An arginine on a helix of the target, an OmpA family protein from Acidithiobacillus, marked the binding site, lying beside a hydrophobic patch where that helix met neighbouring strands. The starting design was a 68-residue minibinder.

Target sequence: MKKSAYQLLLLAGASFGLAACAPVHYHYCDLNCWHKPKPVPVKPVAPPPPAKIIAPVEHFVLQSKPVTIRGVNFTTNSSKLMTADIAVLDSAARFALKHPTAILLVKGYCSKTGSYKYNLGLSQERAASVAHYLMGRGVPNYRIITRGYSWEDPVASNATREGRFLNQRVVIDTSIKVRKSVP

Starting design: GEEEYENLPKTRENLRKLAREIKALVKKITERRENGEDDDEDEMDKLFDELFYKFVAHNEMSEALKKQ

Structure prediction before any mutation:
């Protein structure tokens, strides 16, 4: 379709064009000259610990309710999102944008085929694919935590093709704040 | 909405019913996108909200059944 301005910018950013692919981690000068990049990471500031309880409640407290979002699955050996996954992920992204304090734990899983170590990598890639989609929908990076679990915690039999498909998944754990009446 | 699911009996049959409803809603959203019938942003937003709150209800019912 169209090459993004960033693609053209990256080609111009590799101004020497000497390497077939610019190293992912490259160095350049001040104002696009030959210097090591000066990373200016604006790390999210950790919130300070909350103060102790001072006053009685007003009839409500905010209580966290856990939410697990399922229905994100993958074909064998793949971390590519399928069309049904997108519907679920857009729902998750919409929630995250409406709830700016929510943290999304994106947990990747595999079926029990091949080696544990291989599947640890694949499950992390599945989690990363989901995280990248959510970031593309506007969810900030610092609110997304990814983790691969290989073939841990199967939800179906690994002996059947259908069961393996159900295990080849990403699960998103998050929470919502709800009001709870206090006596 | 959310209240509707808080009043359902917490049974494995109702948990499976919620799971089926989630699947059906995902299918509905996916088909609308594949058919180019997703232009009404307000309607699509309602479907996404409904899907999320079905996940909330499913999780609450699943947790309650584990305590039994």

All structures and binding effects described here were computational predictions rather than measurements. The binder's first helix lay against target residues Thr83 to Asp90. Its second presented aspartates to that arginine, Arg94, and phenylalanines to the helix and strands, then continued towards target Lys65. Each step edited the running best, initially the starting design.

## Step 1: Positions 26, 48 and 56

Predicted affinity following Val26Ala/Phe48Tyr/Val56Ile turned out far lower. Binder Val26 had packed against target Ala84 and Val88, Phe48 against Asp90 and Ser91, and Val56 against Val67 and Ile176. The variant could not be docked reliably. Alanine may have left a gap, or the added hydroxyl and methyl groups may have crowded the interface.

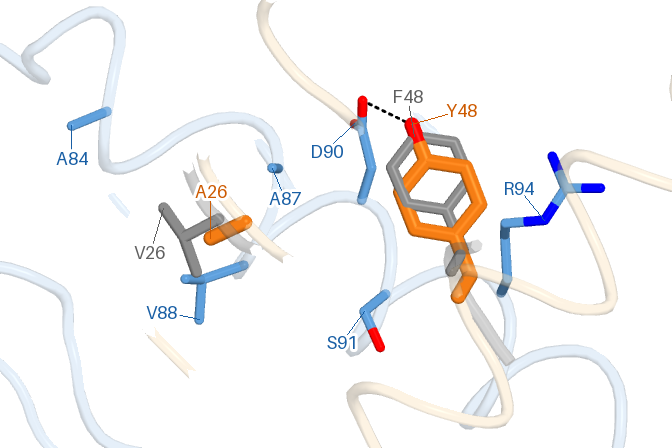
Phe48Tyr and Val26Ala near target Ala84, Val88, Asp90 and Ser91, with old side chains gray, new ones orange and target residues blue. Throughout, dashed lines are the polar contacts of just the one model drawn; the text goes by what most predictions agree on, which may be fewer bonds.

## Step 2: Positions 2 and 30

Computed binding strength for the Glu2Arg/Thr30Leu variant seemed much lower than for the running best. Binder Glu2, in a loop, had only grazed target Val178, while Thr30 on the first helix rested on target Thr83. No dependable complex emerged. Leucine, branching farther from the backbone than threonine, perhaps fitted poorly, although the charge reversal could also have been responsible.

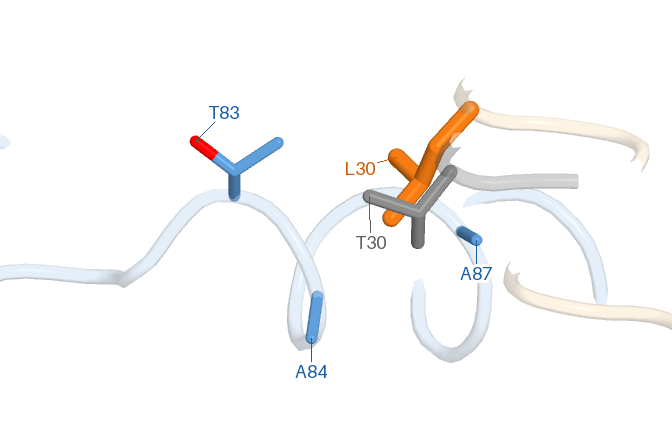
Thr30Leu beside target Thr83, Ala84 and Ala87.

## Step 3: Positions 12, 30 and 59

What Arg12Pro/Thr30Ile/Asn59Ser did to modelled binding was strengthen it greatly. Binder Ile30 kept threonine's contact with target Thr83 and added Ala84, plausibly because it retained the β-branched shape with more nonpolar surface. Binder Asn59 had hydrogen-bonded to target Thr68 and the Pro66 backbone; the shorter serine bonded to the Thr68 backbone and still touched Val67.

Binder position 12 made no lasting target contact as either residue, and Val26 lost touch with target Val88. No edit could be credited alone, and all three were carried forward.

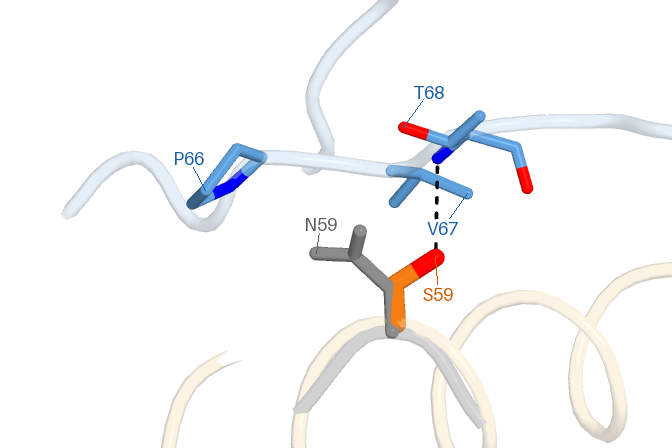
Asn59Ser alongside target Pro66, Val67 and Thr68.

## Step 4: Positions 26, 30 and 55

With Val26Tyr/Ile30Lys/Phe55Trp, recognition of the target was predicted to deteriorate sharply. Binder Val26 and Ile30 had shared target Ala84, and Phe55 had lain against target Ile69, Arg70 and Val88. The variant's placement was uncertain. Larger rings may not have fitted, and lysine brought a charge to a largely nonpolar contact.

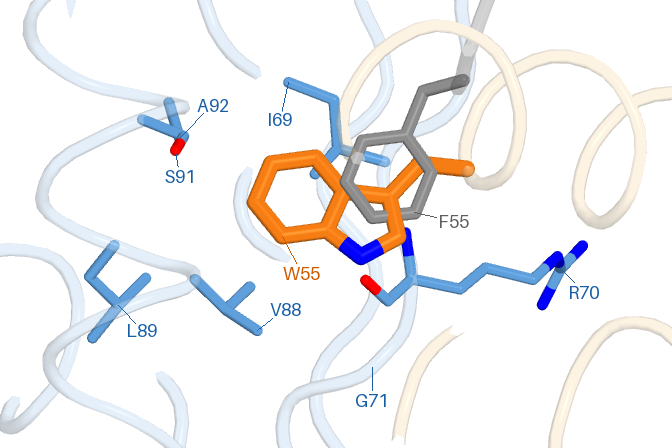
Phe55Trp among target Ile69, Arg70 and Val88.

## Step 5: Positions 45 and 49

The binder bearing Asp45Gln/Asp49Tyr was expected to engage the target far less tightly than the running best. Both binder aspartates had formed salt bridges with target Arg94, and Asp49 also paired with Lys98. Neutral replacements could not supply that charge complementarity, which probably explained why no convincing arrangement was found.

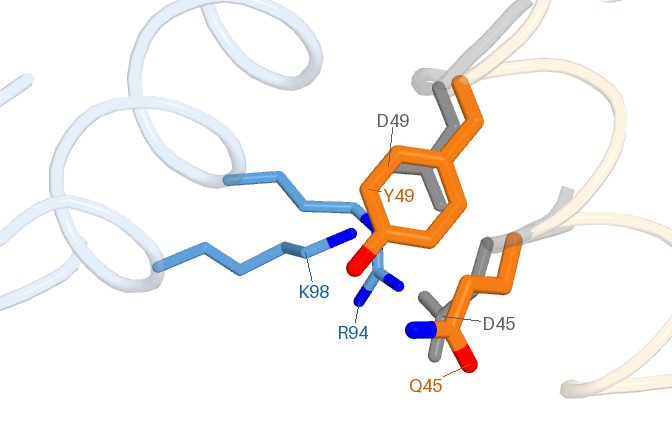
Asp45Gln and Asp49Tyr by target Arg94 and Lys98, with the variant laid onto the earlier design's pose.

## Step 6: Positions 26, 55 and 66

Modelled affinity following Val26Ile/Phe55Lys/Lys66Ala turned out much lower, and the binding geometry was unresolved. Binder Lys66 had made no persistent contact, and isoleucine was a modest enlargement of Val26 beside target Ala84. The likeliest culprit was Phe55Lys, which traded a ring on target Ile69 and Val88 for a positive charge near Arg70.

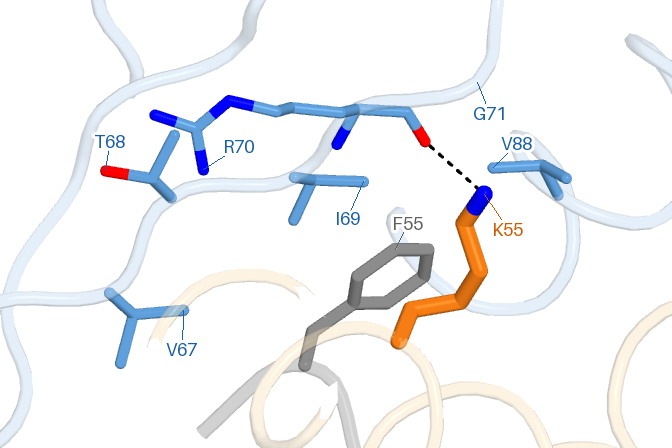
Phe55Lys near target Ile69, Arg70 and Val88.

## Step 7: Positions 52 and 53

Predicted binding strength for the Phe52Tyr/Tyr53Phe variant seemed far below that of the running best. Binder Phe52 had nestled among target Val67, Ile69, Phe95 and Ile176, whereas Tyr53 merely brushed His99 and Ile176. Moving a hydroxyl between the rings left no trustworthy complex, possibly because the hydrophobic patch tolerated a polar group poorly.

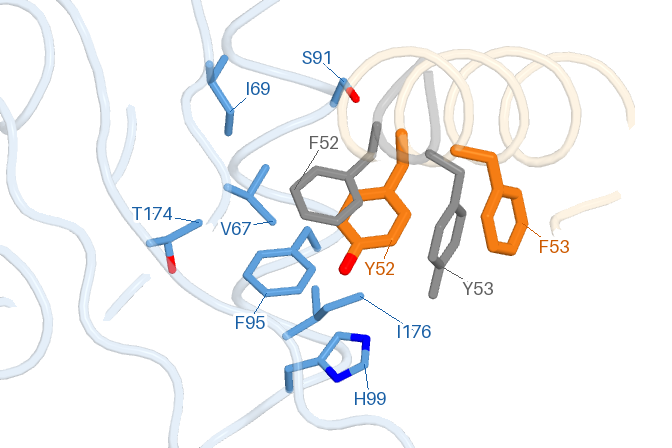
Phe52Tyr and Tyr53Phe near target Val67, Ile69, Phe95 and Ile176, superimposed on the earlier design's pose.

## Step 8: Positions 5, 52 and 53

What Tyr5Phe/Phe52Gln/Tyr53His did to computed binding was weaken it severely. Binder Tyr5 had only skimmed target Lys65, and Tyr53 was similarly peripheral. No reliable structure showed the new contacts, but a polar amide seemed a poor substitute for the Phe52 ring in the target's hydrophobic patch.

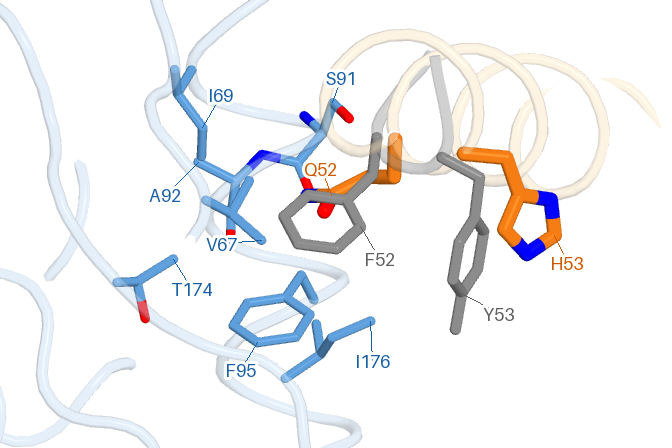
Phe52Gln and Tyr53His facing target Val67, Ile69, Phe95 and Ile176, overlaid on the earlier design's pose.

## Step 9: Positions 52, 53 and 60

Under Phe52Leu/Tyr53Glu/Glu60Arg, predicted recognition of the target deteriorated steeply, with no settled binding mode. Leucine kept binder position 52 nonpolar but may have underfilled the patch around target Phe95. The other edits confounded that reading: Glu53 put a charge near target Ile176, and Arg60 replaced the salt-bridge partner of target Lys65 with a like charge.

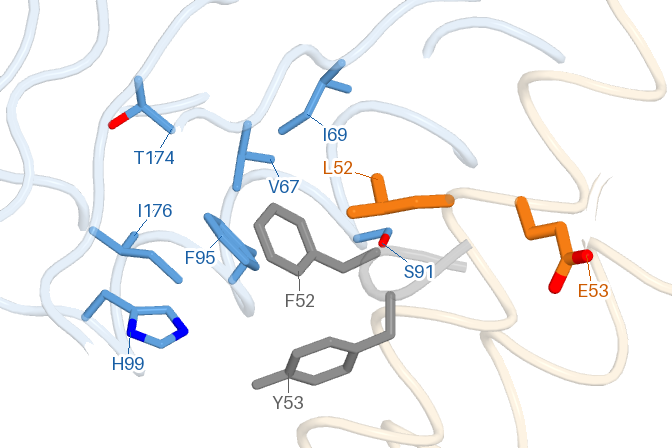
Phe52Leu and Tyr53Glu beside target Val67, Ile69, Phe95 and Ile176.

## Step 10: Positions 59 and 60

The binder bearing Ser59Ala/Glu60Lys was modelled as engaging the target much less tightly than the running best, and could not be positioned with confidence. Alanine lacked the hydroxyl with which binder Ser59 had presumably bonded to the target's Thr68 backbone. Lysine at 60 would be expected to repel target Lys65. Either change might have loosened this end of the helix.

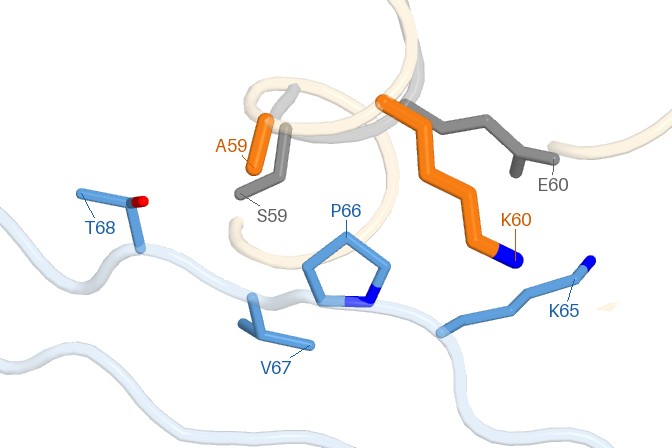
Ser59Ala and Glu60Lys along target Lys65 to Thr68, placed on the earlier design's pose.

## Step 11: Positions 30 and 45

Computed affinity following Ile30Phe/Asp45Phe turned out far lower. Binder Ile30 had fitted against target Thr83 and Ala84, where a ring may have been too bulky, and Phe45 could not reproduce the aspartate's salt bridge to target Arg94. Without a credible complex, both explanations remained inferences.

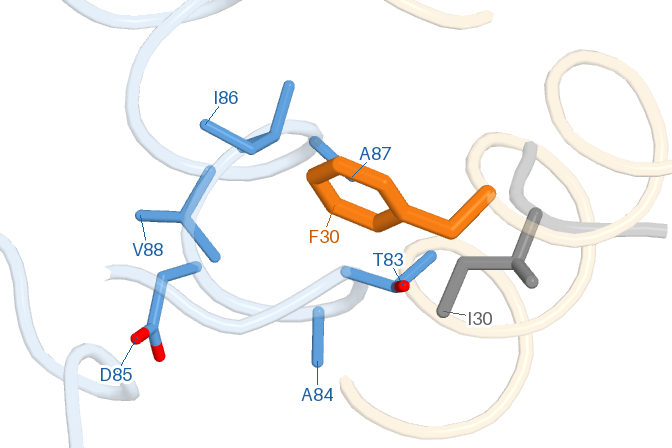
Ile30Phe over target Thr83, Ala84 and Ala87, with the variant laid onto the earlier design's pose.

## Step 12: Positions 48, 49 and 60

Modelled binding strength for the Phe48Ser/Asp49Trp/Glu60Tyr variant seemed much lower than for the running best. Serine was probably too small to cover target Asp90 and Ser91 as binder Phe48 had. The new aromatic residues removed the acids paired with target Arg94, Lys98 and Lys65, and no well-defined docking remained.

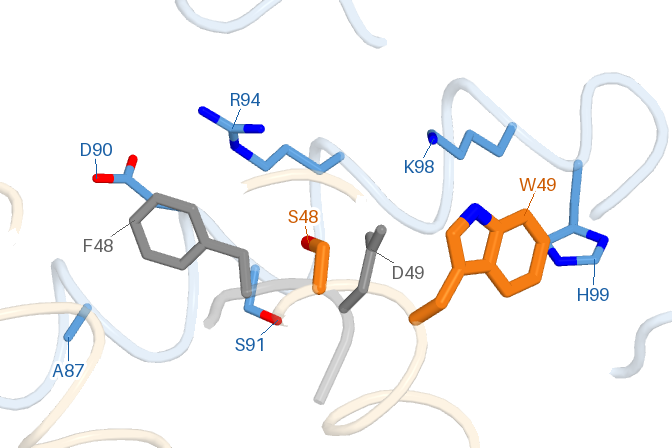
Phe48Ser and Asp49Trp near target Asp90, Ser91, Arg94 and Lys98.

## Step 13: Positions 33, 49 and 55

What Arg33Glu/Asp49Glu/Phe55Leu did to predicted binding was weaken it markedly, leaving the binder's position in doubt. Binder Arg33 had formed a salt bridge with target Asp90, despite lying near Arg137, and glutamate would have faced that aspartate with a like charge. Glu49 kept its charge but lengthened the reach towards target Arg94 and Lys98, while Leu55 offered less surface to Ile69 and Val88.

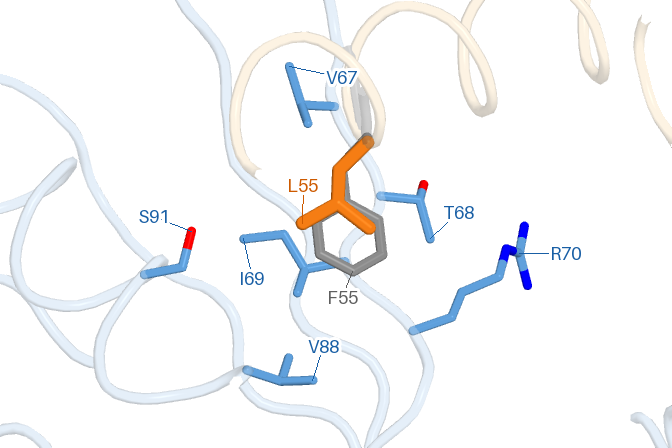
Phe55Leu by target Ile69, Arg70 and Val88, superimposed on the earlier design's pose.

## Step 14: Positions 26 and 50

With Val26Ile/Glu50Arg, recognition of the target was predicted to improve. Binder Val26 had touched only target Ala84; isoleucine also reached Val88, restoring the contact lost in step 3. Binder position 50 had no sustained target contact before or after, but the binder shifted on the target, so an indirect contribution could not be excluded.

Both edits were carried forward. The result suggested that Val26Ile had not been the main liability in step 6.

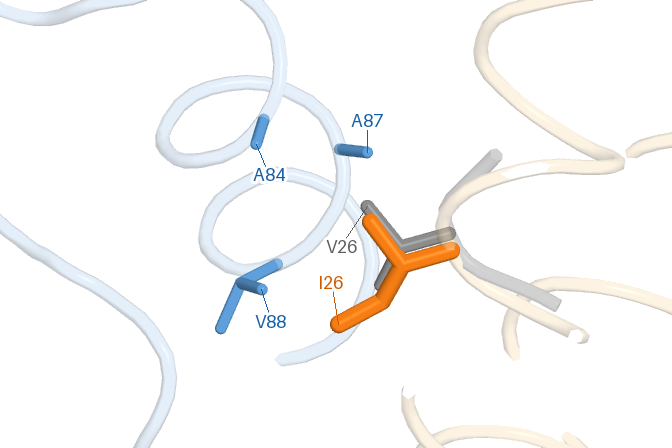
Val26Ile against target Ala84, Ala87 and Val88.

## Step 15: Positions 48, 55 and 60

The binder bearing Phe48Met/Phe55Met/Glu60Gln was computed to engage the target far less tightly than the running best. Binder Met48 preserved the contacts with target Asp90 and Ser91, but Met55 lost Arg70 while keeping Ile69 and Val88. Gln60 touched target Lys65 without a salt bridge.

The binder also shifted: its Phe52 and Ser59 left target Val67 and packed against Ser91 and Thr68 respectively, and its Lys66 approached the like-charged target Arg70. Flexible methionines and a neutral amide apparently anchored the helix less well.

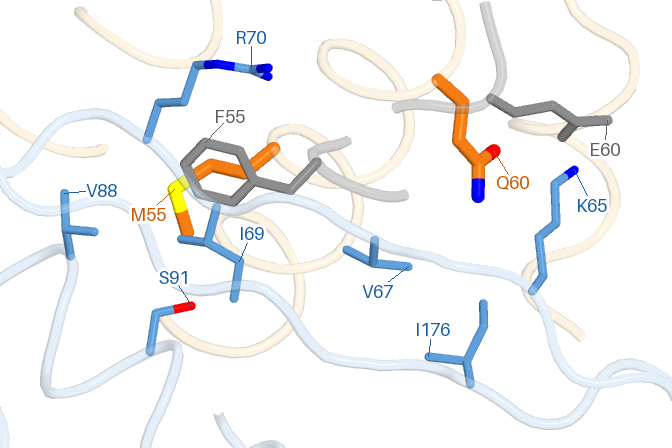
Phe55Met and Glu60Gln near target Lys65, Ile69, Arg70 and Val88.

## What the predictions favored

The best design overall came from step 14 and carried Arg12Pro/Val26Ile/Thr30Ile/Glu50Arg/Asn59Ser. It was predicted to bind far better than the start, with a confidently modelled interface.

Final design: GEEEYENLPKTPENLRKLAREIKALIKKIIERRENGEDDDEDEMDKLFDRLFYKFVAHSEMSEALKKQ

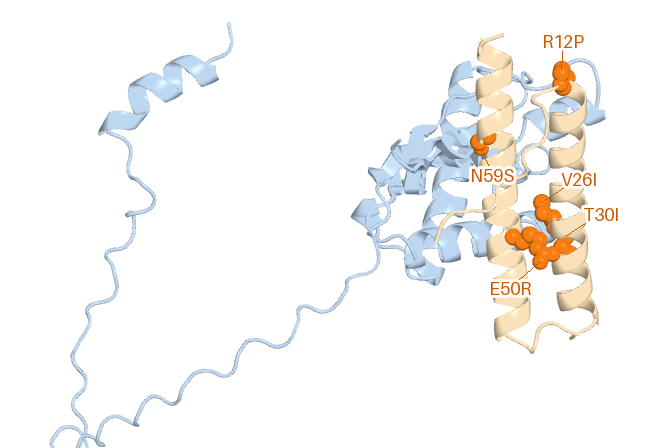
The final complex, with the target pale blue, the binder pale orange and side chains differing from the start as orange spheres.

Because edits always came in groups, preferences at single positions remained inferences. The predictions favored a hydrophobic core of binder phenylalanines: Phe52 on target Val67, Ile69 and Phe95, Phe55 on Ile69, Arg70 and Val88, and Phe48 on Asp90 and Ser91. On the first helix they favored isoleucines at 26 and 30, covering target Thr83, Ala84 and Val88.

Around this core, they favored complementary charges, with binder Asp45 and Asp49 facing target Arg94 and Lys98, Glu60 facing Lys65, and Arg33 facing Asp90. A small hydrogen-bonding residue at binder position 59 suited the target's Thr68 backbone. The changes to avoid, on these predictions, were neutralising or reversing those charges, placing bulky rings at 26 or 30, and making the core phenylalanines smaller, larger or more polar.